# Substitutions in a minibinder against an isochorismatase-like protein

The target is an isochorismatase-like domain-containing protein from Staphylococcaceae. Its binding site centres on a strand near the end of the chain, with neighbouring strands, loops and helices.

Target sequence: MLIAIDLQNDIFDENGTGYAESTKEVRDGIEARIRQAIDEGESVLYTRNLYPEFEQEKRSLESIRFDEEIFPQFRQLLEDHGDEYVKTFYGIPPEEARKIQKKYGDEVETNRTVEFVGAETNVCVLANIMVIQNIFPQADITLNKDLSASTDRALHDKTIDVLSNMNVFIIGKGGK

Starting minibinder, 79 residues: SLFNFDSDSAPLRLEAPRDMDPFQALRMLRFITRILEAGGPLTDAERANLEALGFDAIDVLDGSDPEAIAAIEDFRRAL

Co-folded model of the target and the binder:
Amino acid sequence: MLIAIDLQNDIFDENGTGYAESTKEVRDGIEARIRQAIDEGESVLYTRNLYPEFEQEKRSLESIRFDEEIFPQFRQLLEDHGDEYVKTFYGIPPEEARKIQKKYGDEVETNRTVEFVGAETNVCVLANIMVIQNIFPQADITLNKDLSASTDRALHDKTIDVLSNMNVFIIGKGGK
Amino acid sequence: SLFNFDSDSAPLRLEAPRDMDPFQALRMLRFITRILEAGGPLTDAERANLEALGFDAIDVLDGSDPEAIAAIEDFRRAL
């Protein structure tokens, strides 16, 4: 199972409100990983973060809608092959987590590996790893540190250390 | 493939947790064993990394714990 976190214009597009330059380093690897999952018949889940109503009062609707769109590099792959889960805060909400548990529980019991990609490592990636640990406590949760992005490299590295000590298997290219 | 999902890049490495405790070591050893048992394509470098981490996990495990003994046995069988 592959879970892609917030692959949206907000953080991946240079005109996104939360743009992280580090997404340039990971986006091609993330695309390749999604294509591999599709080619192998691996289940692909993804989150869409929607801005809450109080942000809509502070910002133009055009800017909000742009930020919420899936980044073009991933859009067709995720819309055609992925299962979407909507959230308005860091973690997938309890109702959506229950849907994941019900739909994918048998799959995760047979194939225990659950891999995360996306952004941000220290925010929504971290948060949703915790959500998935709660609904699938026997899952082998993996994170490729080279397929996760953050606006803050120091917080990214600290979060990798925290996750490795919270039963998350960290994978990456050799030589750190 | 658990390790070769980046397709054509440098080999991937599994990282040891900082100050790995016996509980983390048991999970690590079971995870490595499942990868080795799955029989998917591994490069020589990826296999060497998994085997080295497997032995590092064994050094941390409580040798009197029946679950640790069983996990060590399963790992050695998968080599």
């Amino acid at each position: 199972m592959l879970i892609a976190i917030d692959l949206q214009n907000d953080i991946f597009d240079e005109n996104g409100t939360g743009y992280a330059e580090s997404t340039k380093e990971v986006r091609d690897g993330i695309e390749a990983r999604i294509r591999q999952a599709i080619d192998e018949g691996e289940s692909v889940l993804y989150t869409r973060n929607l801005y809450p109503e109080f942000e809509q009062e502070k910002r133009s609707l055009e800017s909000i809608r742009f930020d919420e769109e899936i980044f073009p590099q991933f859009r067709q792959l995720l819309e055609d092959h992925g299962d979407e889960y909507v959230k308005t805060f860091y973690g997938i909400p309890p109702e959506e987590a229950r849907k994941i548990q019900k739909k994918y529980g048998d799959e995760v019991e047979t194939n225990r590996t659950v891999e995360f990609v996306g952004a941000e490592t220290n925010v929504c990636v971290l948060a949703n790893i915790m959500v998935i640990q709660n609904i699938f406590p026997q899952a082998d949760i993996t994170l490729n540190k080279d397929l996760s992005a953050s606006t803050d490299r120091a917080l990214h590295d600290k979060t990798i250390d925290v996750l490795s000590n919270m039963n998350v298997f960290i994978i990456g290219k050799g030589g750190k | 493939s658990l390790f070769n999902f980046d397709s054509d890049s440098a080999p991937l490495r599994l990282e040891a947790p900082r100050d790995m405790d016996p509980f983390q070591a048991l999970r690590m050893l079971r995870f490595i064993t499942r990868i080795l048992e799955a029989g998917g394509p591994l490069t020589d470098a990826e296999r060497a990394n998994l085997e080295a981490l497997g032995f590092d996990a064994i050094d941390v495990l409580d040798g009197s714990d029946p679950e640790a003994i069983a996990a060590i046995e399963d790992f050695r069988r998968a080599l």

All structures and binding effects here are computed rather than measured, and may be mistaken. Each variant is made from, and compared with, the best design so far, initially this starting design.

## R34L

Is the R34L variant a weaker or stronger partner for the target?

Prediction: Much weaker, it appears. On the binder's first helix, Arg34 forms a salt bridge with target Asp140, despite lying near the target's positive Arg112. Leucine leaves no reliable pose, suggesting that the bridge outweighs the repulsion.

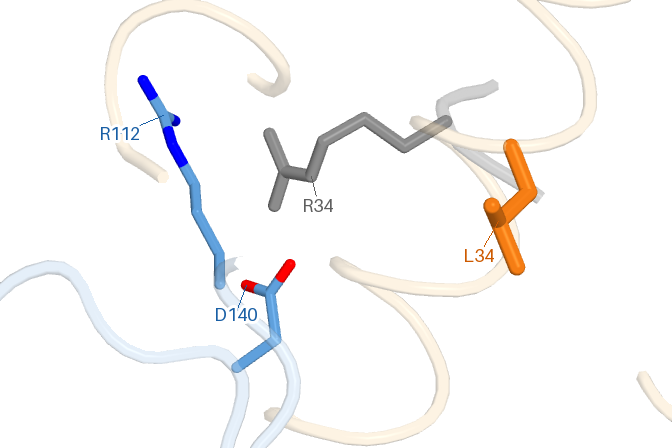
R34L overlaid on the earlier pose, with the old side chain gray, the new one orange, and target Arg112 and Asp140 blue. These views use one predicted model apiece and draw its polar contacts as dashes; some don't hold up in repeat predictions, and the text doesn't count them.

## F5W

Should we expect F5W to keep, gain or lose binding?

Prediction: Likely to lose a great deal. Binder loop residue Phe5 rests against target Arg33 and Gln36. With tryptophan the binder cannot be placed convincingly, perhaps because the double ring is too bulky.

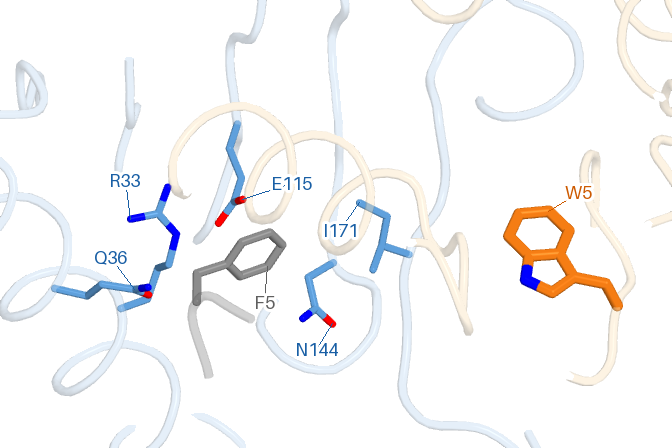
F5W overlaid on the earlier pose, near target Arg33 and Gln36.

## F3N/L14G/F31Y

Could F3N/L14G/F31Y weaken the interaction?

Prediction: Yes, probably severely. Binder Phe3 originally meets target Ile171, while binder Leu14 and Phe31 share target Phe169. No dependable pose emerges. Lost hydrophobic surface is a plausible cause, but no substitution can be singled out.

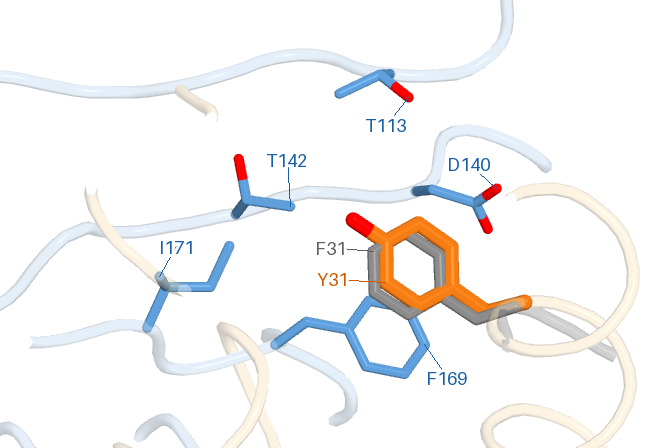
F31Y overlaid on the earlier pose, near target Asp140, Thr142 and Phe169.

## Q24N/R27N/R34E

With Q24N/R27N/R34E, would you call the result a stronger or weaker binder?

Prediction: Far weaker. On the binder helix, Asn24 loses glutamine's hydrogen bond to the backbone of target Asn165, while Asn27 preserves the contacts with target Asn167. Binder Glu34 pairs with target Arg112 but faces the like charge of Asp140. The pose shifts, and the blame may be shared.

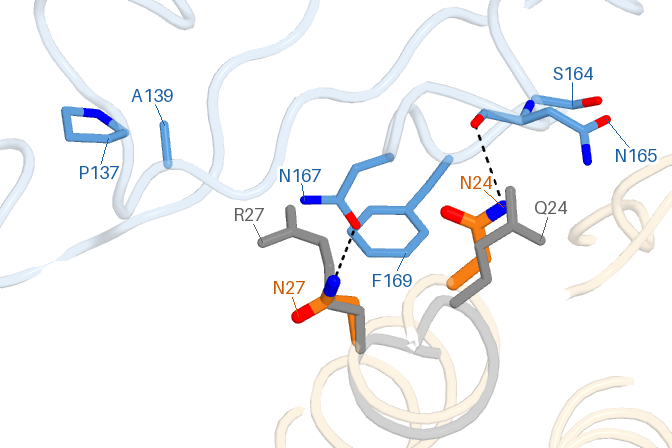
R27N and Q24N near target Asn165 and Asn167.

## S1R/L14I/P17S

Does S1R/L14I/P17S make a weaker or stronger partner?

Prediction: Much weaker, it seems. Binder Arg1 gains a salt bridge to target Glu40, and Ser17 trades proline's packing on target Ser164 for a hydrogen bond to Asn165. However, binder position 14 loses target Phe169, and binder Arg18 loses its backbone hydrogen bond to Asn165. The new polar contacts apparently cannot compensate.

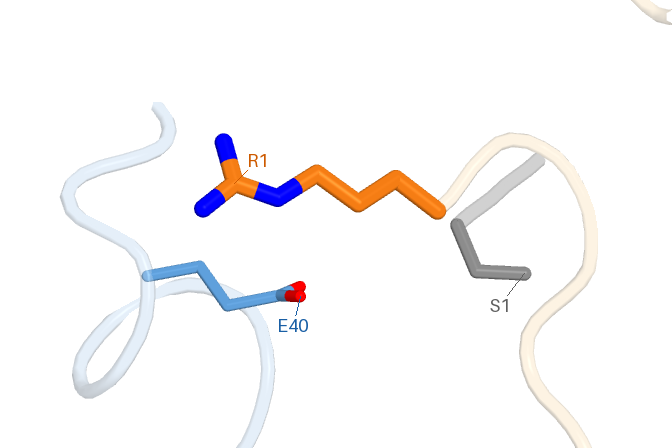
S1R beside target Glu40.

## L14V/E15L/R27E

Would you expect L14V/E15L/R27E to keep, gain or lose binding?

Prediction: Likely to lose heavily. Binder Leu14, Glu15 and Arg27 originally touch target Phe169, Lys145 and Asn167, respectively. The variant has no trustworthy pose, and removing Glu15's salt bridge is one possible reason.

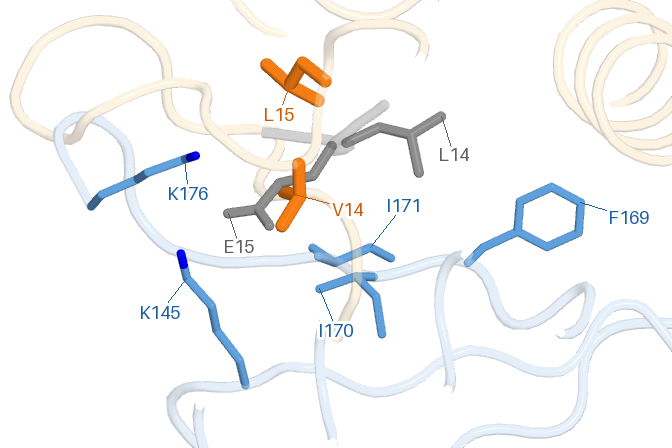
E15L and L14V overlaid on the earlier pose, near target Lys145 and Phe169.

## E15Y/P17T/R34W

Might E15Y/P17T/R34W weaken the interaction?

Prediction: Yes, probably by a lot. These substitutions remove the charges that pair with target Lys145 and Asp140, along with the proline against Ser164. Any of these losses could explain why the binder's placement becomes uncertain.

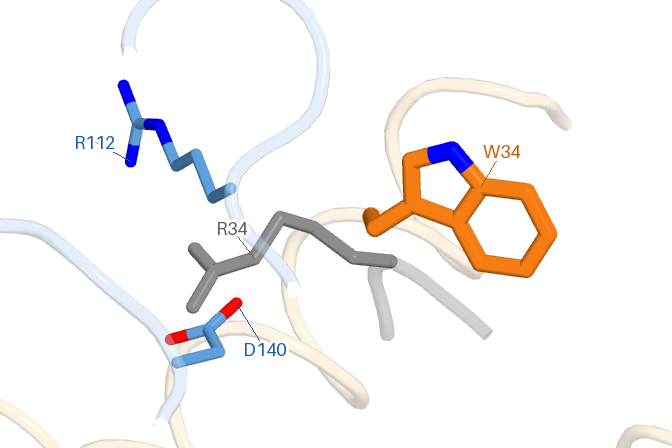
R34W overlaid on the earlier pose, near target Arg112 and Asp140.

## S1L/E15F/Q24F

If S1L/E15F/Q24F is made, is the binder stronger or weaker?

Prediction: Far weaker. Binder Ser1 only grazes the target, but Glu15 and Gln24 make polar contacts with target Lys145 and Asn165. Phenylalanine side chains cannot reproduce these, which may be why no credible pose appears.

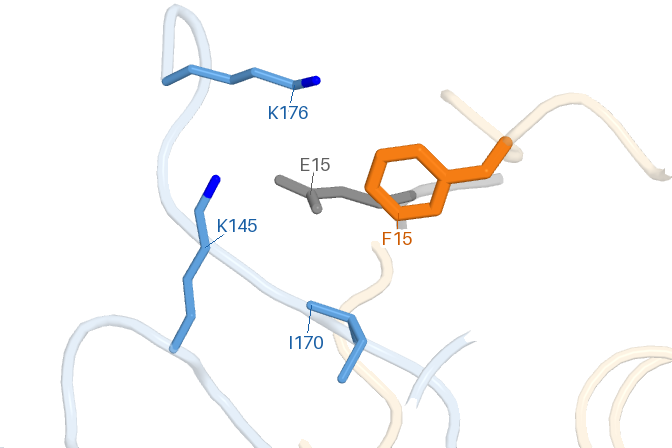
E15F overlaid on the earlier pose, near target Lys145 and Ile170.

## F3Y/L12Q/E15D

Is F3Y/L12Q/E15D a weaker or stronger partner?

Prediction: Much weaker, apparently. Binder Phe3 and Leu12 both start against target Ile171. Added polarity there may hurt, as may aspartate's shorter reach toward target Lys145, but the new pose is too uncertain to tell.

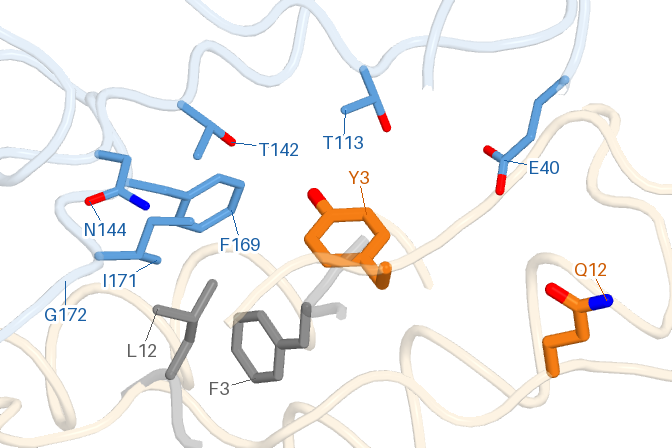
F3Y and L12Q near target Thr142, Ile171 and Gly172.

## F31Q

Can you say whether F31Q should keep, gain or lose binding?

Prediction: Likely to lose binding. Binder Phe31 lies across target Asp140, Thr142 and Phe169. Glutamine still touches Phe169 and hydrogen-bonds to target Asp140 and Asn167, but the pose shifts: binder Met28 leaves Phe169 as binder Ile35 arrives. An aromatic ring probably seats this helix better.

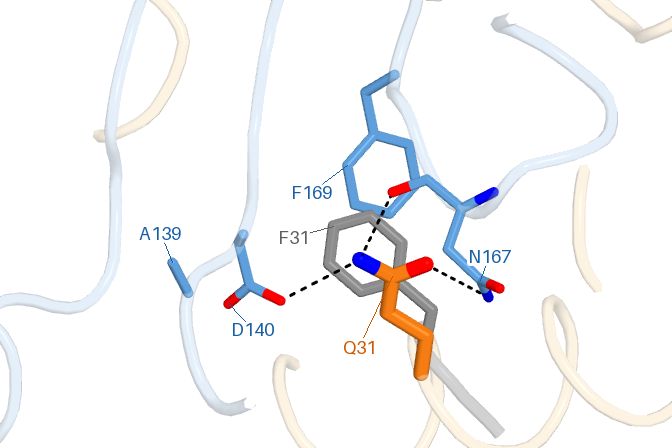
F31Q with the old binder overlaid on the new pose, near target Asp140, Asn167 and Phe169.

## R18E

Could R18E weaken the interaction?

Prediction: Unlikely; it should stay similar. Binder loop residue 18 loses its salt bridge to target Asp161 and its backbone hydrogen bond to Asn165. Binder Gln24 gains a hydrogen bond to Asn165, perhaps compensating. The substitution is not carried forward.

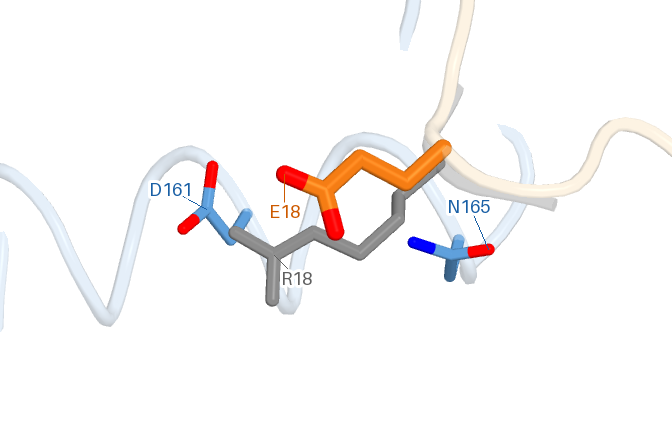
R18E near target Asp161 and Asn165.

## L14E

Would you call the L14E variant a stronger or weaker binder?

Prediction: Far weaker. Leu14, on the binder's strand, leans on target Phe169. Glutamate yields no reliable pose, probably because burying a charge against this hydrophobic surface is costly.

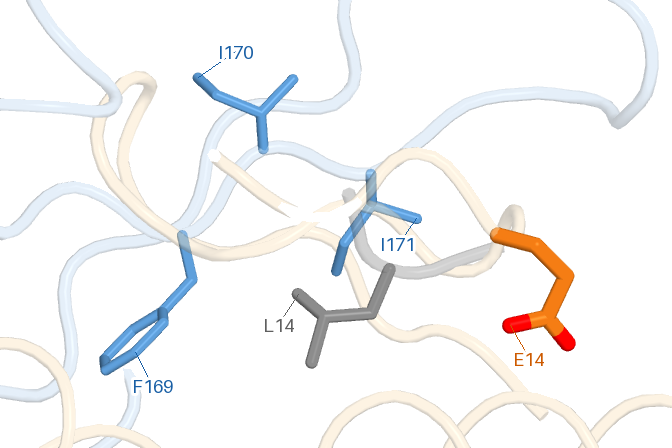
L14E overlaid on the earlier pose, near target Phe169, Ile170 and Ile171.

## N4D/E15R/P17A

Does N4D/E15R/P17A give a weaker or stronger partner?

Prediction: Much weaker, it appears. These binder loop positions originally contact target Gln36, Lys145 and Ser164, respectively. No convincing complex emerges. Arginine might repel Lys145, though its effect is not isolated.

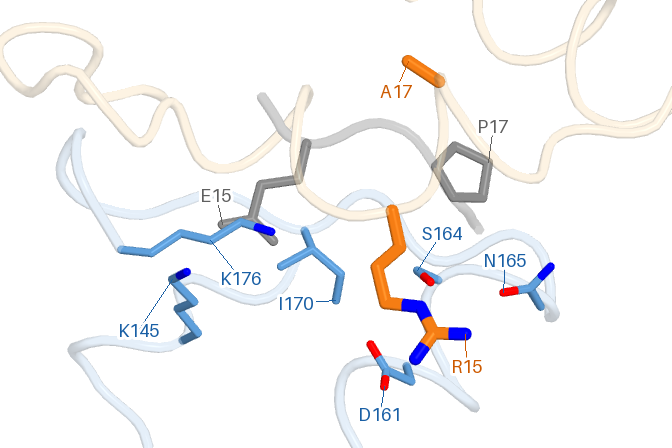
E15R and P17A overlaid on the earlier pose, near target Lys145 and Ser164.

## P11W

Is P11W expected to keep, gain or lose binding?

Prediction: Likely to lose a great deal. Binder Pro11 only brushes target Gly172, Lys173 and Gly174, so its contacts do not explain why the pose becomes uncertain. Proline may shape the loop leading into the binder's strand.

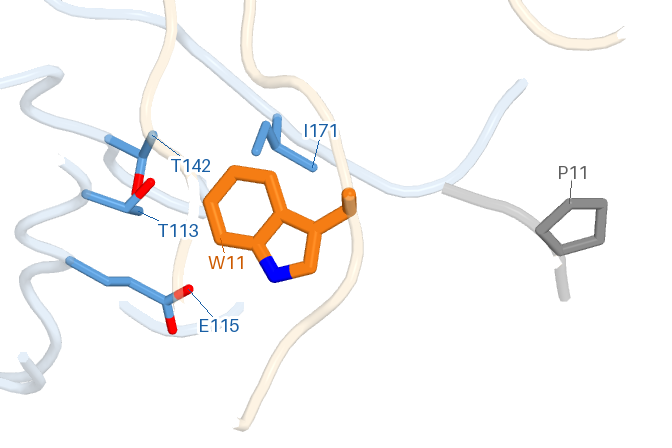
P11W overlaid on the earlier pose, with target Thr113, Glu115, Thr142 and Ile171.

## L2P

Could L2P weaken the interaction?

Prediction: Unlikely; it should strengthen it. Binder Leu2 touches target Thr113, whereas proline nestles against Glu115, Thr142 and Ile171, perhaps steadying the binder's opening loop. Binder Phe5 also reaches target Gly29, and binder Arg27 gains a salt bridge to target Asp140 and a hydrogen bond to the Ala139 backbone. Binder Pro17 leaves target Ser164. This variant replaces the starting design as the best design so far.

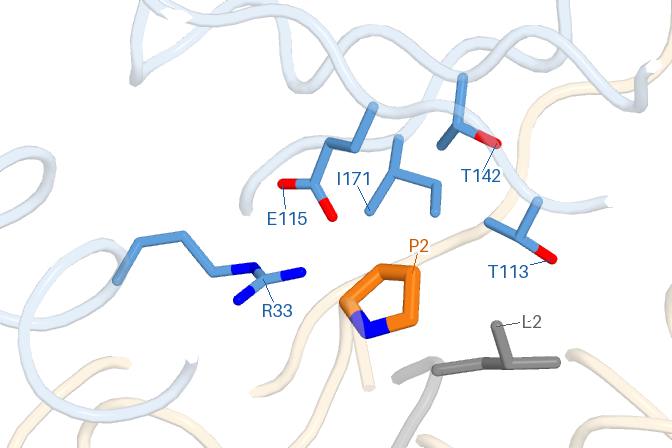
L2P near target Thr113, Glu115, Thr142 and Ile171.

## F5Y/L14V/F31Y

If F5Y/L14V/F31Y is added, would you call the binder stronger or weaker?

Prediction: Stronger. Binder Tyr5 keeps phenylalanine's packing against target Gly29, Ala32, Arg33, Gln36 and Leu147, and adds a hydrogen bond to Asn144. Binder Tyr31 likewise stays on target Asp140 and Phe169 while bonding to Thr142. Position 14 moves from target Phe169 to Ile171, which binder Pro2, Phe3 and Leu12 release.

Tyrosine plausibly suits these sites by offering both a ring and a hydroxyl. Still, the credit belongs to the group, especially as L14V and F31Y also occur in variants predicted to be much weaker. All three are carried forward.

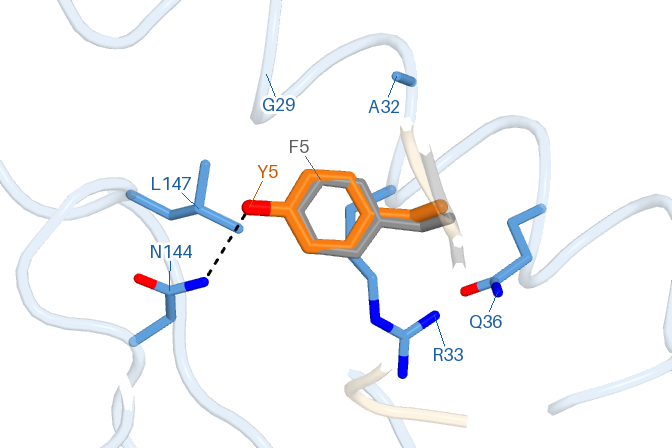
F5Y near target Arg33, Gln36, Asn144 and Leu147.

## E15V

Is the E15V variant a weaker or stronger partner?

Prediction: Much weaker, it appears. Binder Glu15 lies against target Lys145 and Ile170, forming a salt bridge with the first and a backbone hydrogen bond with the second. Valine alone leaves no dependable pose, suggesting that a long acidic side chain matters here. Glu15 stays.

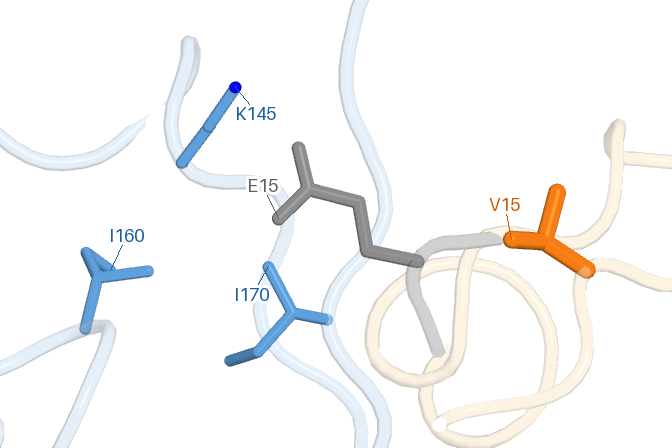
E15V overlaid on the earlier pose, near target Lys145, Ile160 and Ile170.

## The resulting design

The overall best carries L2P/F5Y/L14V/F31Y. It is predicted to bind far better than the starting design, through a confidently modelled interface.

Final sequence: SPFNYDSDSAPLRVEAPRDMDPFQALRMLRYITRILEAGGPLTDAERANLEALGFDAIDVLDGSDPEAIAAIEDFRRAL

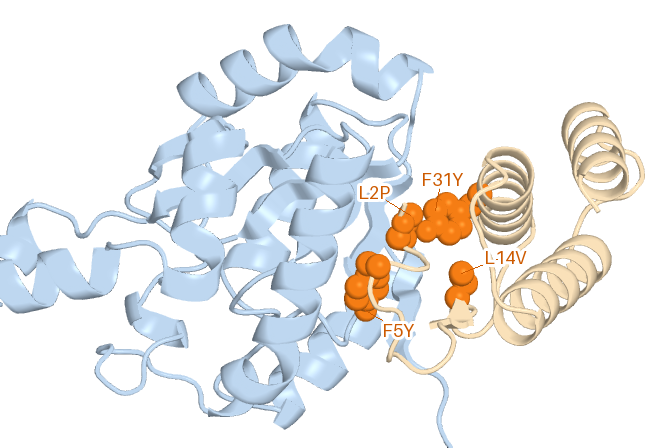
The final complex, with the target pale blue, the binder pale orange and the substituted side chains as orange spheres.

## What does this target want from a binder?

The predictions favor a binder that runs alongside the target's strand, with the backbones of binder Pro11, Arg13 and Glu15 bonded to target Gly174, Gly172 and Ile170. Binder Val14 and Met28 cover the hydrophobic target residues Ile171 and Phe169. Around this core, the models favor proline at binder position 2 and single aromatic rings at 5 and 31, best as tyrosines together with Val14. They also favor keeping the salt bridges from binder Glu15 to target Lys145 and from binder Arg34 to target Asp140, whereas binder Arg18 appears replaceable.

The predictions argue against tryptophan at binder position 5 or 11, a negative charge at 14, losing the ring at 31, and replacing Glu15 or Arg34. New polar contacts look most useful when the aromatic packing around them is preserved.